# A nanobody against the helical face of a sugar transporter subunit

Our target was subunit IIA of a PTS lactose/cellobiose transporter from Erysipelotrichaceae. The site lay almost entirely on helices, where hydrophobic side chains sat among histidines, glutamates and other polar groups. None of these nanobodies was ever made or assayed, so every structure and binding effect is a prediction.

Here is the target: MEALENVSFQIISYAGSAKAKCYEALQAVKAGDFEKAELLLKEGQELFIEAHKVHTQLIQKEANNEAVTPTLLLIHAEDQLMNAEISREYLLEIIALQKEVAQLKKEK

And here is the starting nanobody: QVQLQESGGGLVQPGGSLRLSCAASGSDFSDYFLGWYRQPPGKQREWVATINTTDLAIYADSVKGRFAISRDNAKNTVYLQMNDLKPEDTAVYYCNAARGLVASWGQGTQVTVSS

This is the structural model for those sequences.
């Protein structure tokens, strides 16, 4: 019970922090600071990696007959991770498009 | 429910390479976390690699630098490229697809690395 609660909080924390970094990167792109945006995206990617490592531990427990009983906290953690993943997907596309537009404007 | 079928296993000499494929039917894979696990003889199933919905991949320490996971959502397929294979990589390899609390497993494909 304590281990599952800790795993759930870790997922929520890493996913939330990763999503925040991606959003900050979008703000940096809007301000024209593409170098800062790339740094923030890298920081966000590292946080997503940590969230995935924790999530994979749950899958491995089920694979070895260590059943994981869902709690409301775990369900919340899973939807926060998916929300962060989808948000990152769209933010990366938006940032890539903004960079292309900025490049085309410079090429005259 | 998603149904998963692995393929590409076989017998290979140490140092060799194999590419495993896992095809899904029944629904679109794009929202799924995809992974590979393996069960060595007489041991518990162990994690090998995972790829998220945006192609971010993570690996177990024992396979880093030798294995590469990838996905092709248009084909509903996940791949595991295994290079520099070692006898300790011998196992039944299973693919896994997970979304939220729902997970599906394939039937497994045997990989044997032997001289």
């Amino acid at each position: 019970m304590e281990a599952l609660e800790n795993v759930s909080f870790q997922i929520i924390s890493y996913a939330g922090s990763a999503k925040a970094k991606c959003y900050e990167a979008l703000q940096a792109v809007k301000a024209g600071d593409f170098e800062k945006a790339e740094l923030l995206l890298k920081e966000g990617q590292e946080l997503f990696i940590e969230a995935h490592k924790v999530h994979t531990q749950l899958i491995q427990k089920e694979a070895n007959n260590e059943a994981v009983t869902p709690t409301l906290l775990l369900i919340h953690a899973e939807d926060q991770l998916m929300n962060a993943e989808i948000s990152r997907e769209y933010l990366l596309e938006i940032i890539a498009l903004q960079k292309e537009v900025a490049q085309l404007k410079k090429e005259k | 429910q998603v149904q998963l079928q692995e393929s590409g296993g076989g017998l290979v000499q140490p140092g060799g390479s194999l590419r495993l494929s896992c095809a899904a039917s029944g629904s679109d894979f794009s929202d799924y976390f995809l992974g590979w696990y393996r069960q060595p003889p007489g041991k518990q199933r162990e994690w090998v690699a995972t790829i998220n919905t945006t192609d971010l991949a993570i690996y177990a320490d024992s396979v880093k630098g030798r294995f590469a996971i990838s996905r092709d959502n248009a084909k509903n397929t996940v791949y595991l490229q295994m290079n520099d294979l070692k006898p300790e990589d011998t196992a039944v390899y299973y693919c896994n697809a997970a979304r939220g609390l729902v997970a599906s497993w394939g039937q497994g494909t045997q990989v044997t690395v032997s001289s």

Numbering runs sequentially along each chain, without an antibody scheme. At the outset, the binder's F33 in CDR1 lay against target H52, H55, L81 and E85. CDR2 spanned the target from Q45 to T56 and reached across to E85, R88 and E89. In CDR3, L101 rested on target P70, L74, I75 and E78, while the framework covered the stretch from target T56 to N64. Each step mutated the best design so far, which I'll call the parent.

## CDR1 and CDR2 around target E85

We began with F33H in CDR1, and the prediction was essentially level with the parent. Histidine kept the phenylalanine's packing against target H55, L81 and E85, gave up target H52, and added a hydrogen bond to E85. Nearby, binder T54 lost its hydrogen bond to target R88. Gains and losses may have cancelled, and the parent stayed.

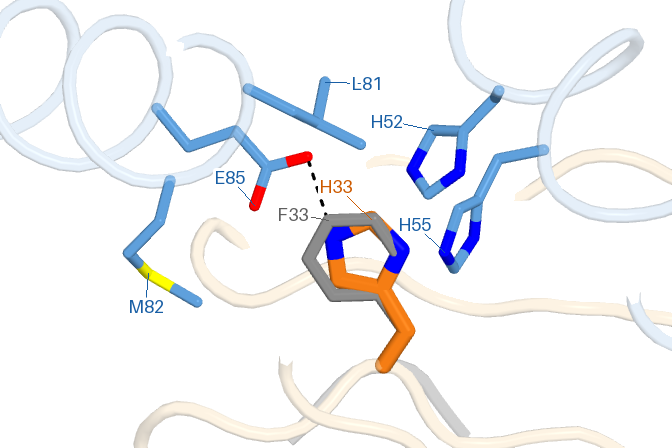
F33H beside target H52, H55, L81 and E85, with the old side chain in gray, the new one in orange and target residues in blue. Each close-up shows one of several predicted models, with close polar atoms joined by dashes; the discussion ignores those that don't recur across predictions.

Next was T53H in CDR2, which came out behind in the prediction. Threonine had only grazed target E85, whereas histidine packed against it and formed a hydrogen bond. That sounds like a gain, so the contacts did not explain the result.

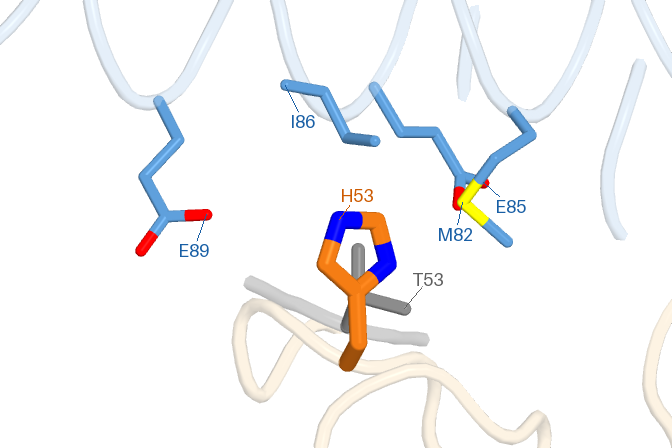
T53H with target M82, E85, I86 and E89.

With T53Y at the same position, the modelled interaction got weaker. Tyrosine also leaned on target E85, and binder L56 lost its contact with target F48. Taking these two steps together, a bulky ring may have been hard for this part of the loop to accommodate. Threonine remained.

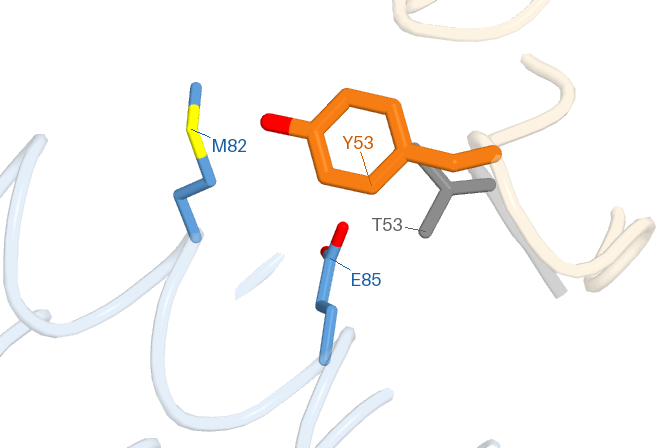
T53Y next to target M82 and E85.

Back in CDR1, F33G finished behind the parent in the prediction. Glycine has no side chain, and nothing lasting replaced the ring's contacts with target H52, H55, L81 and E85. The hydrogen bond from binder T50 to target T56 went too. Most likely, the mutation left a hollow in the interface.

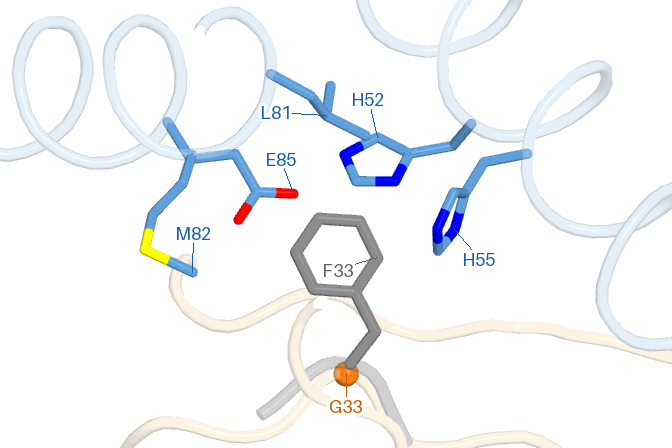
F33G facing target H52, H55, L81 and E85.

The next step paired a CDR2 mutation with one in CDR3, T54L/A103V, and the modelled interaction got stronger. Binder T54 had hydrogen-bonded to target R88 and rested on E89. Leucine gave up that bond but lay against target E85, R88 and E89. Remember that these charged residues have hydrocarbon stems, which can make a good bed for leucine. At binder position 103, alanine had made no consistent contact, and valine just brushed target I59 and E62. Because the mutations arrived together, this step could not divide the credit. Both went into the new parent.

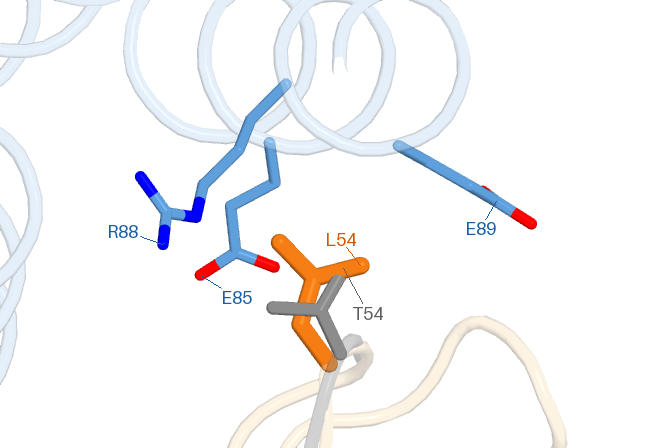
T54L among target E85, R88 and E89.

On that background came F33H again, and it came out ahead in the prediction. The phenylalanine had touched target H52, H55, L81, M82 and E85. Histidine concentrated on E85, packing against it and hydrogen-bonding to it, while binder N52 lost its own bond to that glutamate. A ring that can donate a hydrogen bond is a plausible partner for a carboxylate. Why had the same mutation been neutral earlier? Perhaps because it had then cost the bond from binder T54 to target R88, which this parent no longer had to lose. H33 was carried forward.

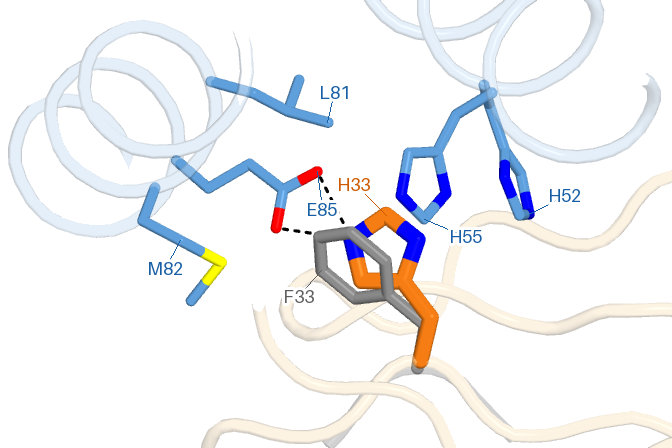
F33H with target H52, H55, L81, M82 and E85.

Then N52D, in CDR2, weakened the modelled interaction. Like asparagine, aspartate packed against target H52 and hydrogen-bonded with it, but it also brought a negative charge close to target E85. Binder T53, which in this parent hydrogen-bonded to E85, lost that bond, and binder L54 came away from target F48 and E85. Binder I58 picked up target I49. Repulsion probably contributed, although simply losing the asparagine may also have unsettled the loop.

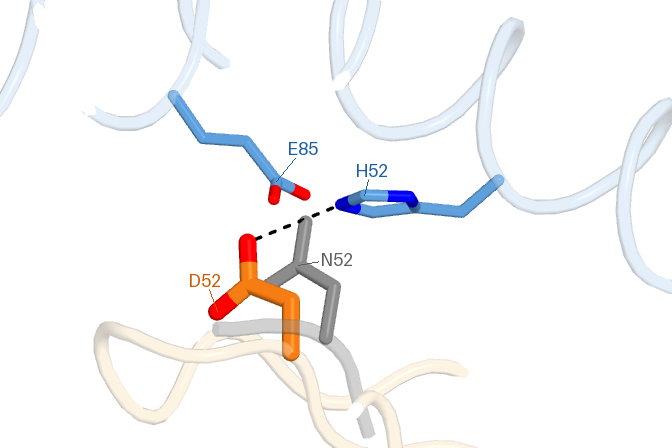
Binder N52D near target H52 and E85.

D31S, in CDR1, made no appreciable difference to the prediction. The aspartate had only skimmed target M82, and serine found no regular partner. This position seemed too peripheral for the swap to matter, and the parent kept D31.

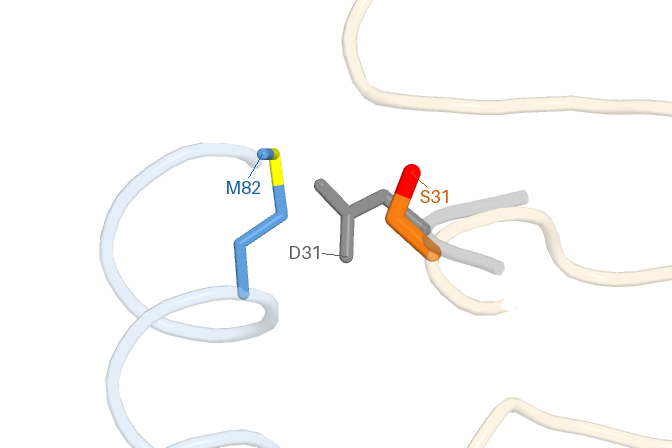
D31S alongside target M82.

Two residues along, H33N put the design far behind in the prediction. Asparagine still hydrogen-bonded to target E85 but no longer packed against it. Binder T53 also lost its bond to E85, and binder L54 and V103 lost target F48 and E62, respectively. New contacts from binder N52 to target H52 and from binder I58 to target I49 did not compensate. So a hydrogen bond alone appeared insufficient at position 33. As with glycine, the missing ring was a likely cause.

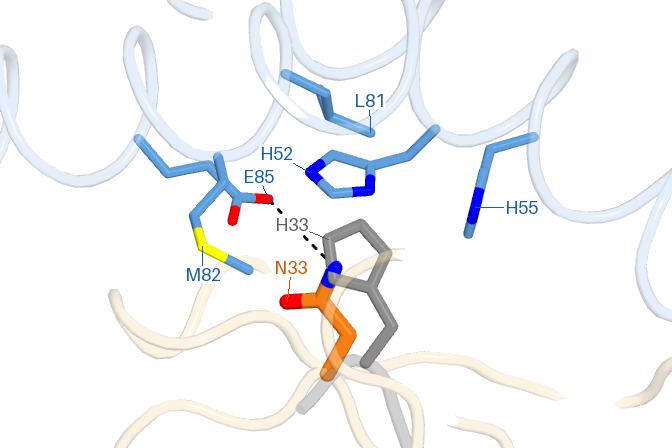
H33N opposite target H52, H55, L81 and E85.

When we came to T53D, the modelled interaction became much weaker. Threonine's hydrogen bond to target E85 gave way to an aspartate pressed against that same glutamate, negative beside negative. Binder L54 slipped off target F48, although binder H33 and N52 gained contacts with target H52. The rings had already suggested that position 53 was selective, and charge repulsion plausibly added to the cost here.

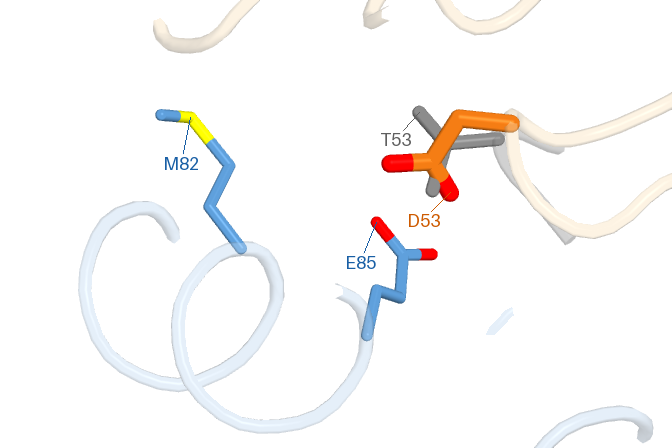
T53D beside target M82 and E85.

## CDR2 across target F48, H52 and T56

The parent at this point carried F33H/T54L/A103V. From there, L54A fell far behind in the prediction. Leucine had spanned target F48, E85, R88 and E89, while alanine scarcely reached the last two. Binder L56 took up contact with F48, and binder H33 with target L81, without rescuing the design. This step did isolate position 54, and it suggested that leucine's nonpolar bulk mattered a great deal.

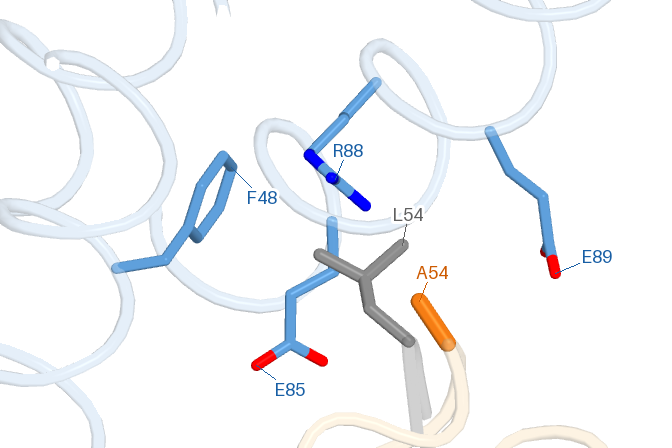
L54A with target F48, E85, R88 and E89.

T50V, at the start of CDR2, left the modelled interaction about where it was. Valine is nearly threonine's shape, with a methyl replacing the hydroxyl. It kept the backbone hydrogen bond to target H52 and traded the bond to target T56 for packing against both residues. Binder I58 gained target T56, and binder V103 lost target E62. It looked like an even exchange, and T50 stayed.

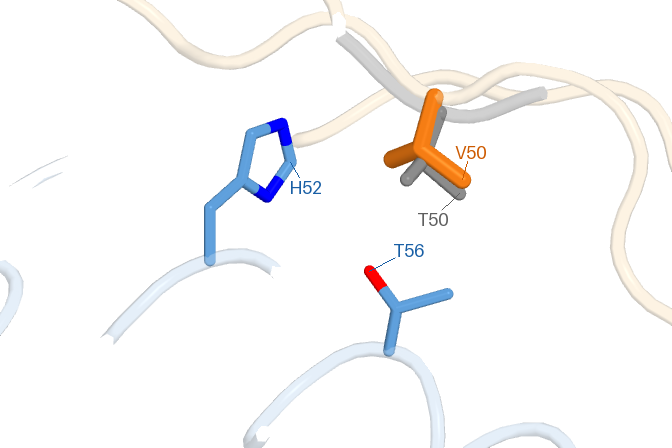
T50V against target H52 and T56.

The pair L54S/G100L, in CDR2 and CDR3, made the modelled interaction much weaker. Serine kept only a faint touch on target E85 and R88, where leucine had covered those plus F48 and E89. The new L100 settled against target E78, which glycine had hardly reached. Binder H33 also gained a hydrogen bond to target H55, and binder L56 met target F48. Given L54A, I would suspect the loss of L54, but G100L was never tried alone and its effect remained unknown.

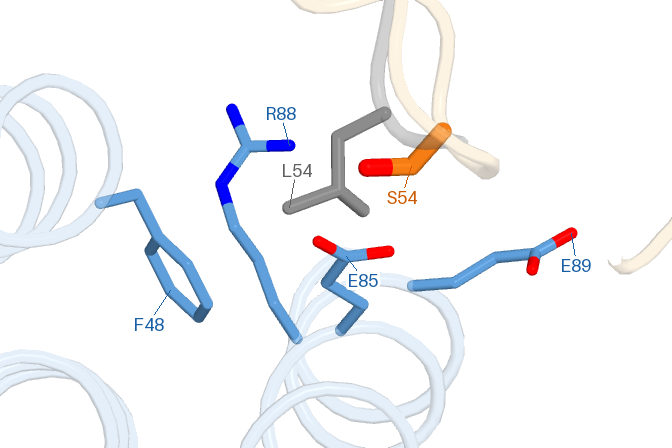
L54S amid target F48, E85, R88 and E89.

With N52A, the design trailed its parent in the prediction. Alanine still touched target H52, but the backbone hydrogen bond to it disappeared. Just as with aspartate, binder T53 lost its bond to target E85, and binder L54 left target F48 and E85. Extra packing by binder H33, I58 and L101 did not make up the difference. Since a charged and an uncharged replacement disturbed the same neighbours, asparagine may have been holding CDR2 in a useful shape.

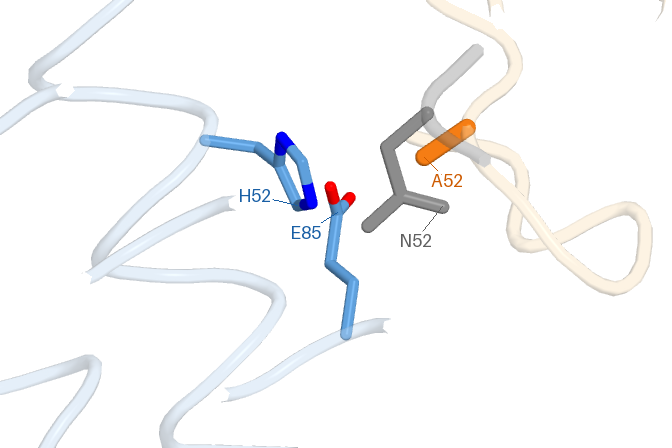
Binder N52A with target H52 and E85.

Another step combined two CDR2 mutations, T50H/T53N, and landed far behind in the prediction. Histidine lay against target H52 and T56 without threonine's hydrogen bonds to them. Asparagine at 53 only brushed target E85, where threonine had bonded. Binder L54 and V103 lost target F48 and E62, while binder N52 gained a bond to target H52 and binder I58 reached target I49. Crowding at 50, the lost bond at 53, or both could have been responsible. Neither mutation was kept.

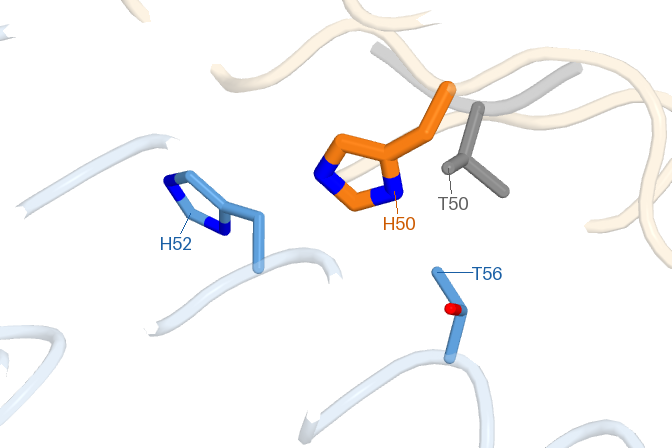
T50H next to target H52 and T56.

## CDR3 and the patch around target P70

Over in CDR3, L101A gave a weaker modelled interaction. Leucine had nestled against target P70, L74 and I75, and alanine retained only a glancing contact with P70. All of those partners are nonpolar, so the simplest reading is that the short side chain left a hydrophobic patch uncovered. The parent kept L101.

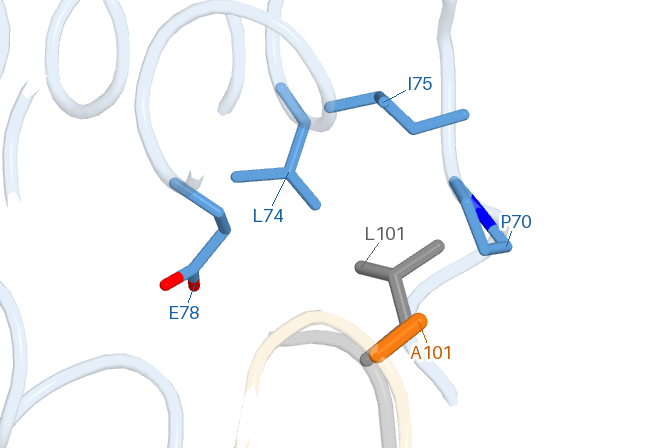
L101A facing target P70, L74, I75 and E78.

## CDR2 along the helix from target Q45 to T56

Returning to CDR2, L56M moved the design ahead in the prediction. In this parent, leucine had packed only against target Q45, with a backbone hydrogen bond to target H52. Methionine preserved both and also reached target F48, I49 and R88. Its longer, unbranched side chain could probably follow a surface that the branched leucine covered less well. M56 joined the parent.

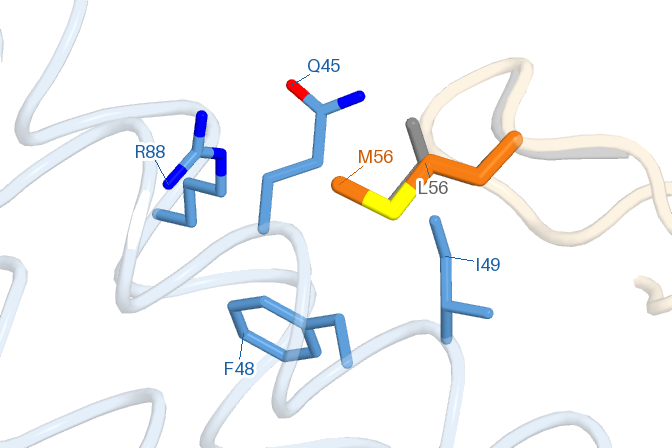
L56M among target Q45, F48, I49 and R88.

With methionine in place, T50V came up again and ran level with the parent in the prediction. Valine once more exchanged the hydrogen bond to target T56 for packing, and it kept contact with target H52 while adding a backbone bond there. Binder I58 gained target T56, and binder V103 gained target I59. Against that, binder R45 lost its backbone bond to target Q60 and its contact with A63, and binder M56 lost target I49. The changes apparently balanced, so threonine was retained.

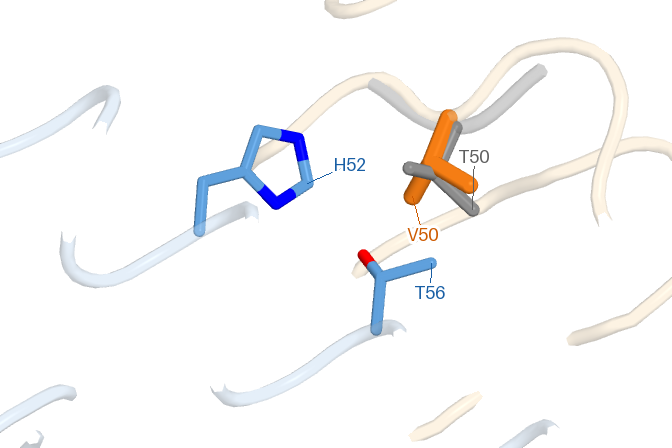
T50V beside target H52 and T56.

## The interface as a whole

The best design carried F33H/T54L/L56M/A103V. It came out far ahead of the starting nanobody in the prediction, and its interface was modelled with confidence.

Here is its sequence: QVQLQESGGGLVQPGGSLRLSCAASGSDFSDYHLGWYRQPPGKQREWVATINTLDMAIYADSVKGRFAISRDNAKNTVYLQMNDLKPEDTAVYYCNAARGLVVSWGQGTQVTVSS

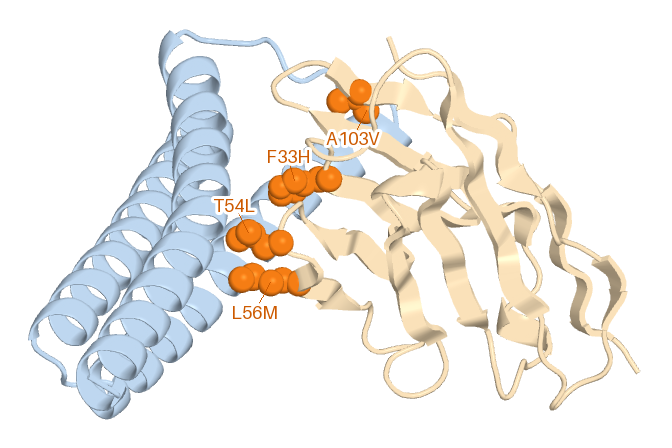
The whole final complex, with the target in pale blue, the binder in pale orange and the side chains that differ from the start as orange spheres.

So what did this target want from a binder? Around target E85, the predictions favored hydrogen-bond donors of the right shape: histidine at binder position 33, once L54 and V103 were present, and threonine at 53. They also favored asparagine at binder position 52, lying against target H52 and E85.

Beyond that polar centre, they favored sizeable hydrophobic side chains. Binder L54 covered target F48, E85, R88 and E89. Binder M56 covered target Q45, F48, I49 and R88, and binder L101 covered target P70, L74 and I75. Binder position 50 accepted threonine or valine, position 31 accepted aspartate or serine, and V103 was never assessed alone. The binder's framework residues Y37, Q44, R45, W47 and W105, along with I58 in CDR2, also lined the interface, but their preferences went unexplored.

The predictions disfavored aspartate at binder position 52 or 53, close to target E85. They also went against bulky rings at 53, losing the ring at 33, and trimming 52, 54 or 101 to alanine. A new hydrogen bond did not guarantee a stronger modelled interaction, and the favored side chains were those that suited both the target surface and their neighbours on the binder.